# Minibinder design review: pancreas/duodenum homeobox protein 1

The target is a bacterial sequence annotated as pancreas/duodenum homeobox protein 1, possibly a single domain of it.

Target sequence: MKSDQFSDIFSPKAMDELLPPGLADRFFDALYGDAREGAWDVTMRYAGSGEGRLLFEFQLHQRPGKCLACNLTYGLPDVFSRHPVINVKGLVKKIDEMLAGRANCGQWQVGRTRELSRELHVIPLAIAING

Starting 64-residue minibinder: GERPVTREEFERELAAFPPRARELLLRTFRENLEVGYSEEEARNEVHEIMEYYREHVVPRLERQ

A model of the two together, with the target as the first chain:
Amino acid sequence: MKSDQFSDIFSPKAMDELLPPGLADRFFDALYGDAREGAWDVTMRYAGSGEGRLLFEFQLHQRPGKCLACNLTYGLPDVFSRHPVINVKGLVKKIDEMLAGRANCGQWQVGRTRELSRELHVIPLAIAING
Amino acid sequence: GERPVTREEFERELAAFPPRARELLLRTFRENLEVGYSEEEARNEVHEIMEYYREHVVPRLERQ
């Protein structure tokens, strides 16, 4: 369900504060030594809750003049889950703090890349919650 | 589970990368320490991305 009891907490504005603009440049600089090598920018969005989990998306937006499909995003979930620039562990901790005791975050998992269009790929983040 | 990577194994694996890729992996290791990982945890996290580096990063660096 896209709009639920957590939607006001995890608004698009709050997500942009959590994962600020420029993260993709930092990631590509760390990965390739040059931010200009990157084919996408990344934003984070809340995608709803259900079955004891919060669902978020890392949305990979094709940069002008680049080819998202040519820059194989299928290997990125393993890198996202472990790379300190993305810092999923830190993101989950902040999400837990934003819940303010309404629920508590536990185990999380980064899922497989989904191609929504030629210009947009999504890497899901699922976070178990208690309470 | 992940198996712990010893310091000796980690150093050996790093030595097998070209210098530019090695520098980027070491930078990632240091960044993991800065975000709160122990040395053992930071080694394991970097170890787990090394195959991605071999397949996708090293060839790109060689073509720059």
């Amino acid at each position: 369900m896209k709009s639920d009891q957590f939607s006001d907490i995890f608004s698009p504005k709050a997500m942009d504060e959590l994962l600020p603009p420029g993260l993709a440049d930092r990631f590509f600089d760390a990965l390739y030594g040059d931010a200009r090598e990157g084919a996408w920018d990344v934003t984070m969005r809340y995608a709803g809750s259900g079955e004891g989990r919060l669902l978020f998306e890392f949305q990979l937006h094709q940069r002008p003049g680049k080819c998202l499909a040519c820059n194989l995003t299928y290997g990125l979930p393993d890198v996202f889950s472990r790379h300190p620039v993305i810092n999923v562990k830190g993101l989950v901790k902040k999400i837990d703090e934003m819940l303010a005791g309404r629920a508590n975050c536990g185990q999380w998992q980064v899922g497989r890349t989904r191609e929504l269009s030629r210009e947009l790929h999504v890497i899901p983040l699922a976070i178990a919650i208690n309470g | 589970g992940e198996r712990p990577v010893t310091r000796e194994e980690f150093e050996r694996e790093l030595a097998a990368f070209p210098p530019r890729a090695r520098e980027l992996l070491l930078r990632t290791f240091r960044e993991n320490l800065e975000v709160g990982y122990s040395e053992e945890e930071a080694r394991n996290e970097v170890h787990e991305i090394m195959e991605y580096y071999r397949e996708h990063v090293v060839p790109r660096l060689e073509r720059q």

The target's site comprises helical residues, including L31, Y32, E37, V79 and R82, and loop residues, including H83, P84 and V85. The binder meets it mainly with helices 2 and 3.

All structures are computed, and every effect comes from comparing how modelled interfaces rate, not from measurement. Each design mutates the baseline, the best binder up to that point.

## Around target L31 and its acidic neighbours

Y53Q replaces a helix 3 tyrosine that rests against target L31. Predicted binding is far weaker, and no reliable bound arrangement emerges. Glutamine probably cannot supply the broad nonpolar face that the ring offers the leucine.

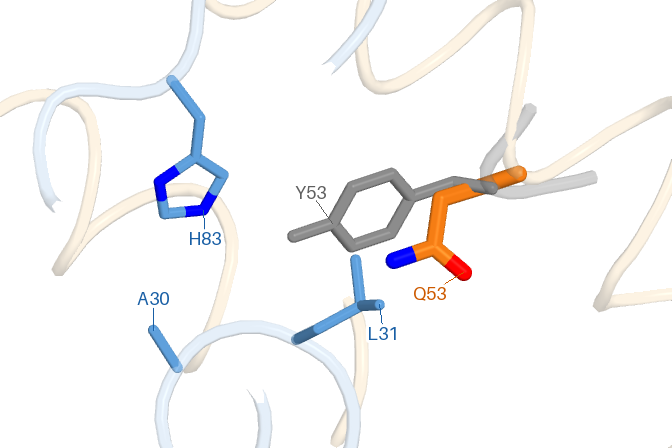
Y53Q overlaid on the baseline pose, with the old side chain gray, the new one orange, and target A30, L31 and H83 blue. These views use one predicted model apiece and draw its polar contacts as dashes; a bond that most other predictions lack is treated as absent in the text.

On helix 2, R27E reverses the charge of an arginine that touches target A30 and forms a salt bridge with D29. The mutation is predicted to be very damaging, leaving the binder's placement uncertain. Repulsion from target D29 may contribute, as may the loss of arginine itself.

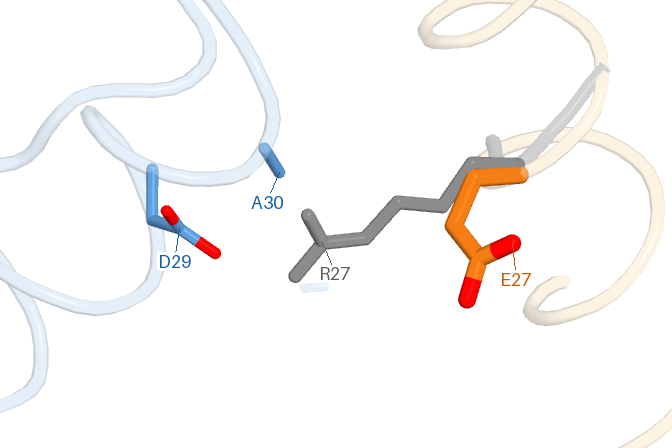
R27E overlaid on the baseline pose, beside target D29 and A30.

R60E alters a helix 3 arginine that lies against target Y32, pairs with the charge of E37, and hydrogen-bonds to N71 and the E37 backbone. Predicted binding is much weaker, with no dependable pose. Glutamate cannot donate those hydrogen bonds and likely repels target E37.

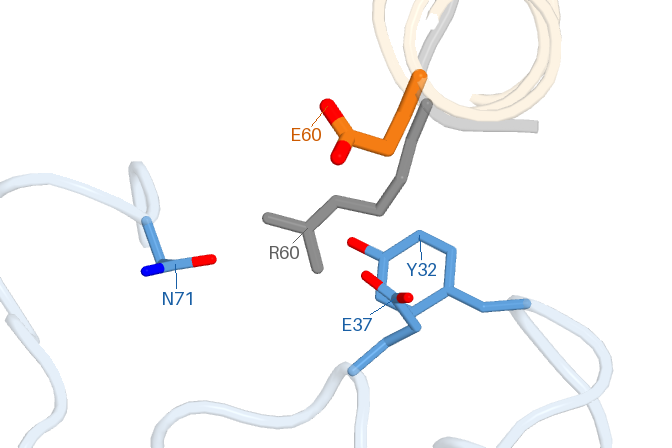
R60E overlaid on the baseline pose, near target Y32, E37 and N71.

Y52L shrinks a side chain that spans target L31, G75, L76 and V79. It is predicted to be tolerated, with no real gain, so the baseline keeps tyrosine. Leucine reaches only target V79, while binder L24 picks up target G33. A smaller hydrophobic contact apparently suffices here.

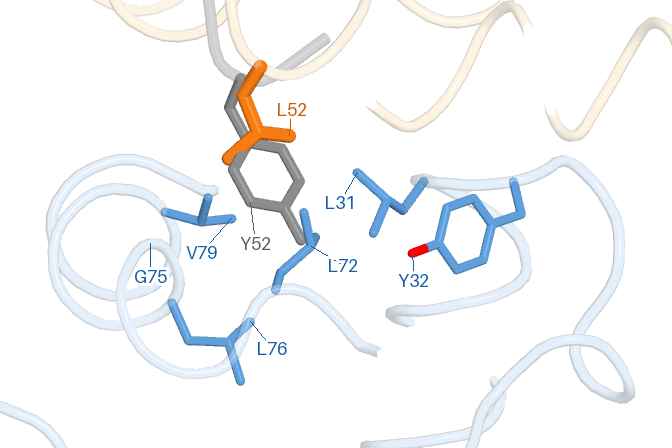
Y52L among target L31, Y32, L72, G75, L76 and V79.

## Helix 2 and the target's P84 loop

E31M exchanges a glutamate lying against target P84 for methionine. Predicted binding is stronger, and the mutation enters the baseline. Methionine keeps the contact with target P84 and adds V85, suggesting that a flexible nonpolar chain suits these hydrophobic residues better than an acid does.

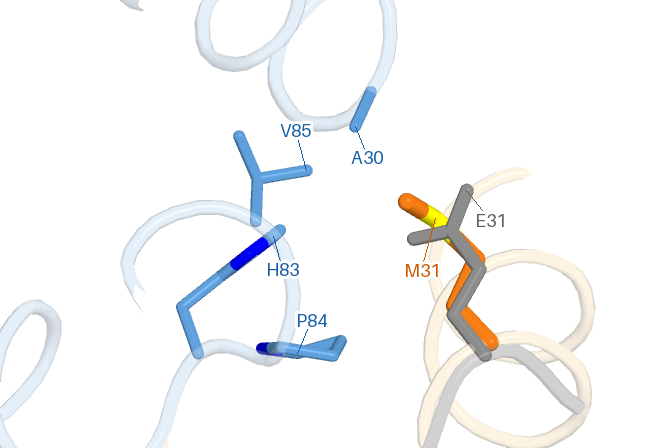
E31M with target A30, H83, P84 and V85.

T28E puts glutamate where threonine nestles against target H83 and P84. This is predicted to be very harmful, and the binder no longer docks convincingly. A longer, charged side chain may be hard to accommodate so close to the loop.

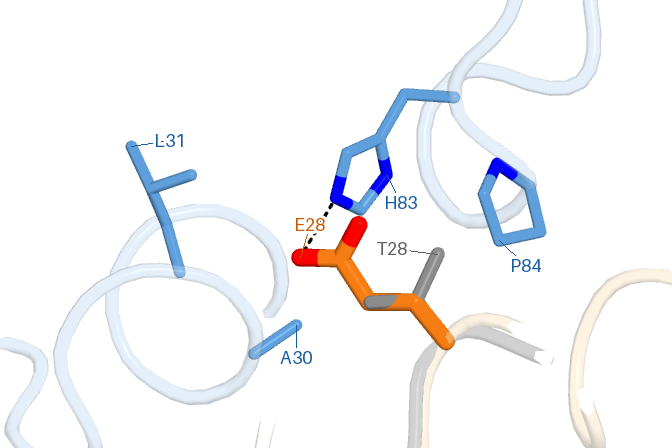
T28E beside target A30, L31, H83 and P84.

Binder V35 only grazes target P84 and N87, and V35Q makes it longer and polar. Predicted binding is essentially unchanged, so valine stays. Glutamine contacts target P84 and hydrogen-bonds to its backbone, a bond that may merely repay the cost of shedding water.

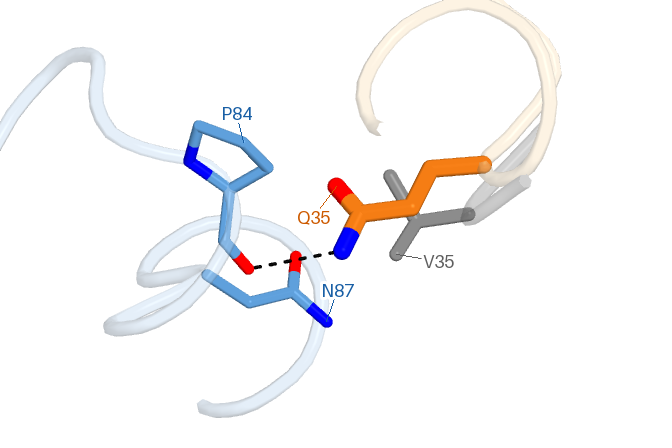
V35Q next to target P84 and N87.

R27G removes a side chain that, in the current baseline, just brushes target D29. Predicted binding is far weaker, and no trustworthy pose remains. So faint a contact does not explain the loss, though glycine may also loosen helix 2.

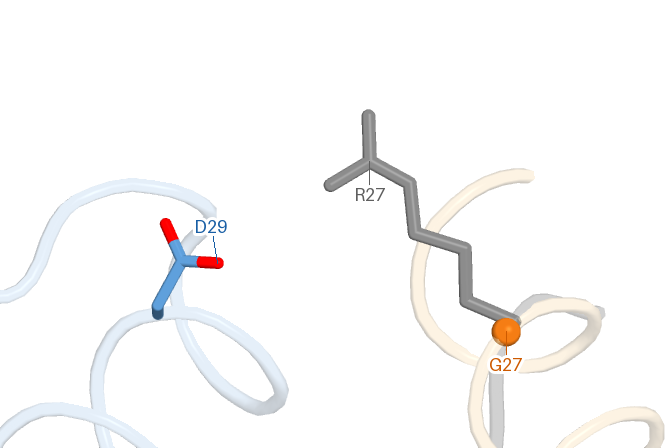
R27G overlaid on the baseline pose, by target D29.

The next design combines V35F, at the edge of target P84 and N87, with Y37I, in a binder loop that leans on target K89. The pair is predicted to be highly damaging, and the complex is poorly defined. Phenylalanine could crowd the target loop, or isoleucine could fail to cover the lysine; their effects cannot be separated.

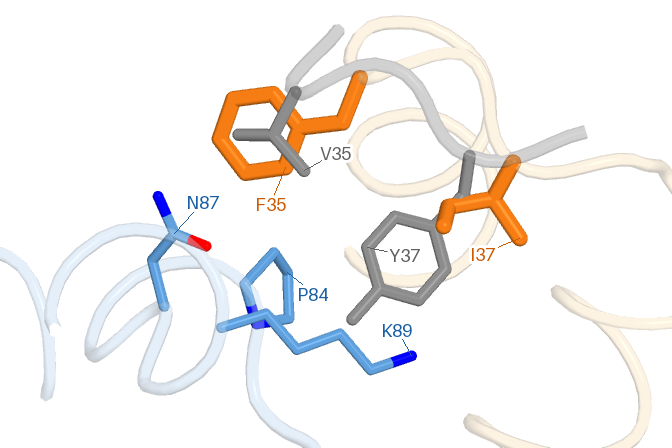
V35F and Y37I with target P84, N87 and K89.

## The hydrophobic patch and its edges

Y52K swaps the tyrosine covering target L31, G75, L76 and V79 for lysine. Predicted binding is much weaker, without a settled pose. Since leucine is tolerated here, the likely problem is burying a charge in a nonpolar patch.

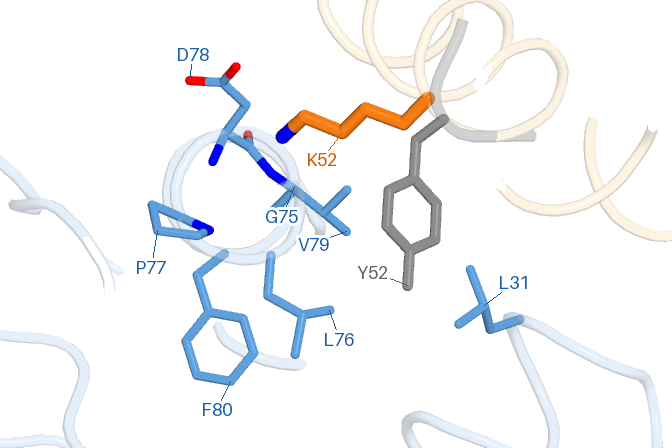
Y52K overlaid on the baseline pose, near target L31, G75, L76 and V79.

V35S places a small polar residue where valine skims target P84 and N87. The mutation is predicted to be harmful. Serine makes no consistent contact with the target, so it may lack the reach that valine and glutamine provide.

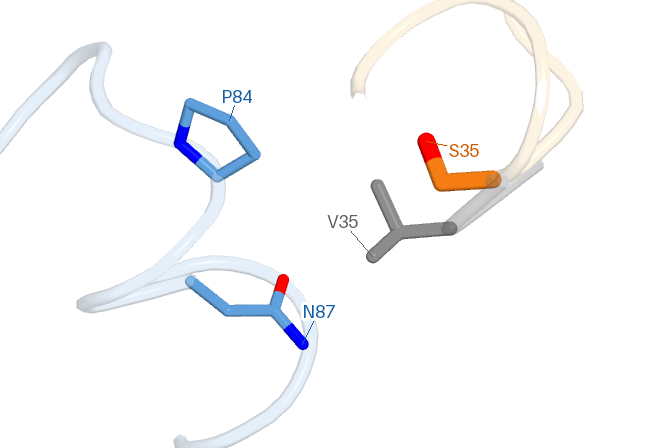
V35S beside target P84 and N87.

R60L substitutes leucine for the arginine that engages target Y32, E37 and N71. It is predicted to be severely damaging, and the binder cannot be placed with confidence. Hydrophobicity alone seems insufficient, perhaps because leucine offers neither a flat face to target Y32 nor a hydrogen bond to E37.

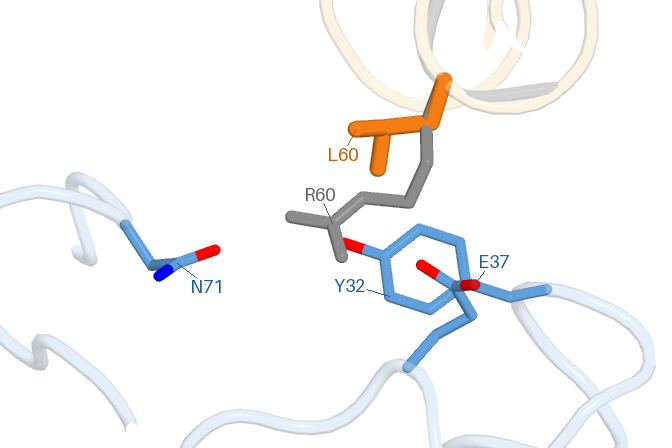
R60L overlaid on the baseline pose, with target Y32, E37 and N71.

Y53L trades the ring resting on target L31 for a branched hydrophobic chain. Predicted binding is far weaker, again with no credible pose. As neither leucine nor glutamine substitutes, the position probably depends on tyrosine's shape, its hydroxyl, or both.

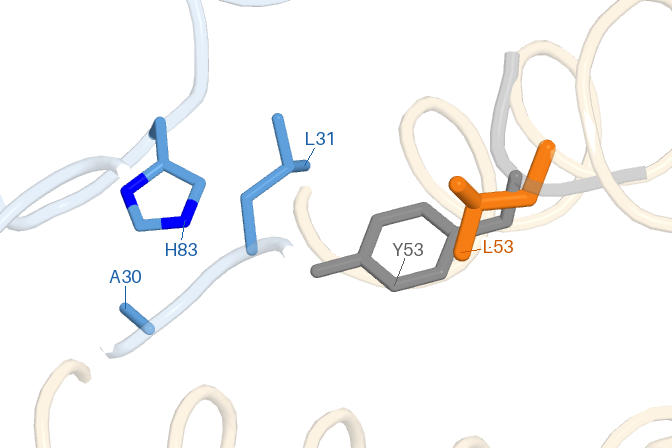
Y53L overlaid on the baseline pose, by target A30, L31 and H83.

## Helix 3, from target R82 to Y32

E48G strips away a glutamate side chain that lies against target R82. This is predicted to be helpful, and it joins E31M in the baseline. Glycine hardly contacts target R82, but binder Y53 gains a hydrogen bond to the backbone of target L31. Less bulk may let the helix settle differently, although the local contacts do not explain the gain.

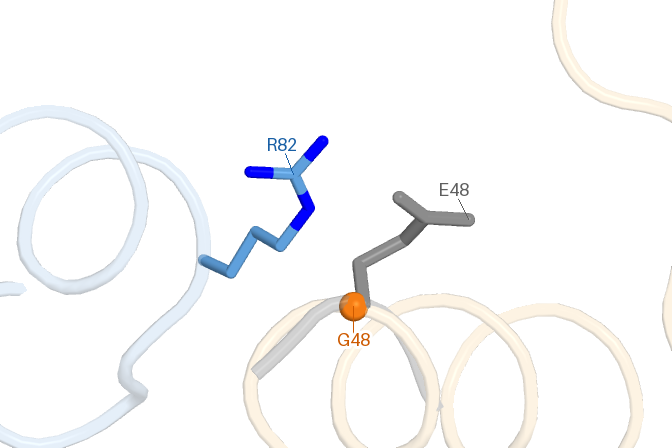
E48G next to target R82.

E45Q and R60W come together, changing a glutamate that touches target R82 and the arginine that meets target Y32 and E37. Predicted binding is stronger, and both are carried forward. Binder Q45 still touches target R82 and now hydrogen-bonds to its backbone. Binder W60 lies against target Y32, D34 and E37, with a hydrogen bond to E37.

Elsewhere, binder Y52 gains a hydrogen bond to target Y32, while binder M31 loses target V85 and binder V57 loses target L31. Like arginine, tryptophan has a flat group that donates a hydrogen bond, which may set it apart from glutamate and leucine. Neither mutation is tested alone, so the credit belongs to the pair.

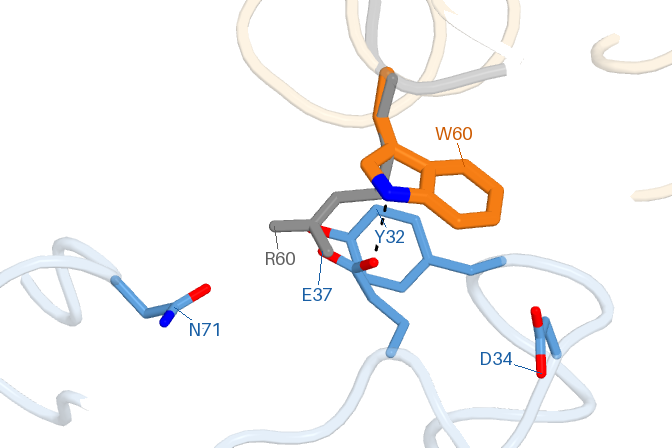
R60W among target Y32, D34, E37 and N71.

L61I reshapes a leucine near the end of helix 3 that lightly touches target Y32. It is predicted to be harmless but brings no advantage, and the baseline stands. Isoleucine has no persistent target contact, which suggests a peripheral position.

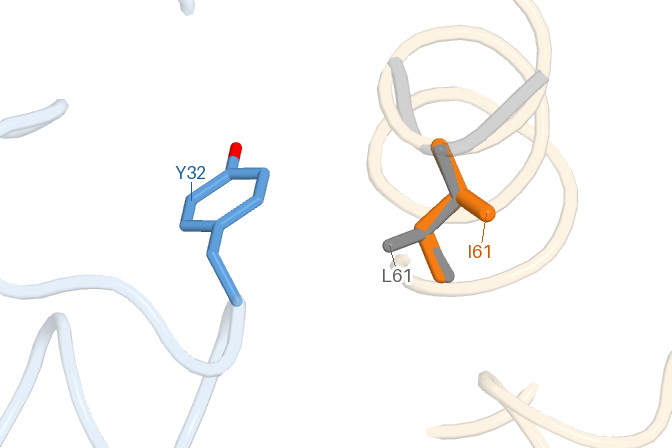
L61I near target Y32.

## Across both binder helices

One design pairs N32L, at an asparagine touching target P84, with I49N, at an isoleucine set against target V79 and R82. Together they are predicted to be very harmful. Binder L32 still meets target P84, but binder N49 retains only target R82.

The hydrogen bonds from binder Q45 and Y53 to the target backbone disappear, as does the contact of W60 with target D34, although binder M31 and V57 regain target V85 and L31, respectively. Losing hydrophobic cover over target V79 is a plausible cause, but N32L may share the blame.

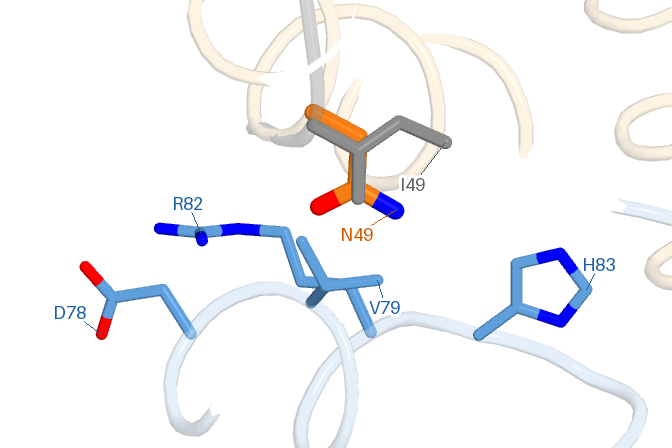
I49N with target D78, V79, R82 and H83.

R27V puts a short, branched residue in place of the arginine that grazes target D29. Predicted binding is much weaker. The binder adopts a different pose, with valine against target L72. All three replacements suggest that arginine helps set the binding orientation, though its sparse contacts do not show how.

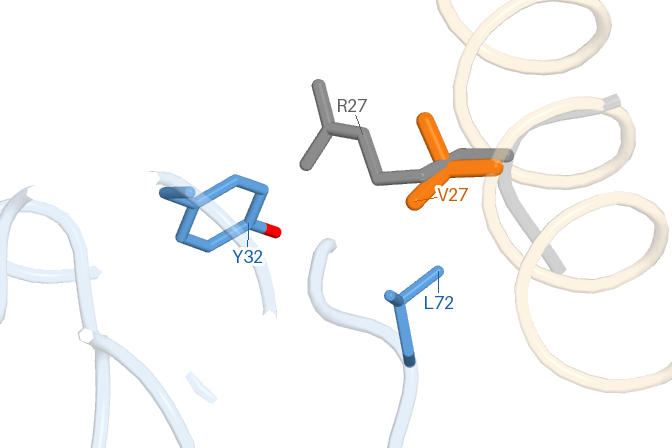
R27V with the baseline binder overlaid on the new pose, near target Y32 and L72.

## The interface as a whole

The best design carries E31M, E45Q, E48G and R60W. Its predicted binding is far stronger than that of the start, and its interface is modelled with confidence.

Final sequence: GERPVTREEFERELAAFPPRARELLLRTFRMNLEVGYSEEEARNQVHGIMEYYREHVVPWLERQ

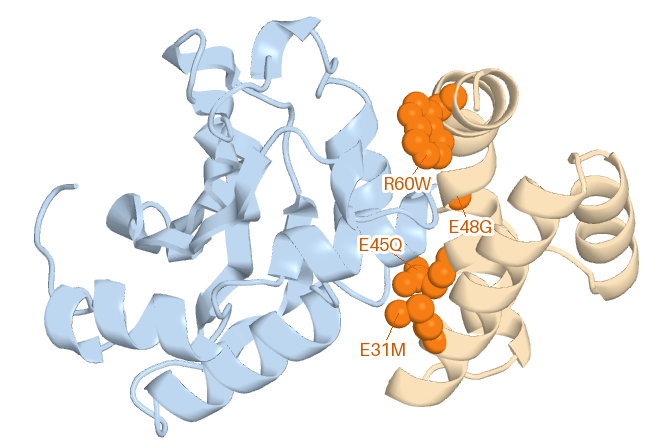
The final complex, with the target pale blue, the binder pale orange, and side chains that differ from the start as orange spheres.

The predictions favor a helix 3 that covers target L31, L76 and V79 with hydrophobic side chains: tyrosine at 53, tyrosine or leucine at 52, and probably isoleucine at 49. Binder position 60 appears to need a flat hydrogen-bond donor facing target Y32 and E37, either arginine or, alongside Q45, tryptophan. Neither 45 nor 48 needs an acid opposite target R82, and glycine is preferred to glutamate at 48.

On helix 2, the predictions favor arginine at 27, threonine at 28, methionine at 31, and valine or glutamine at 35, the last three positions meeting target P84. They argue against glutamate at binder positions 27, 28 or 60, lysine at 52, leucine at 53 or 60, serine at 35, and the pairs V35F with Y37I and N32L with I49N.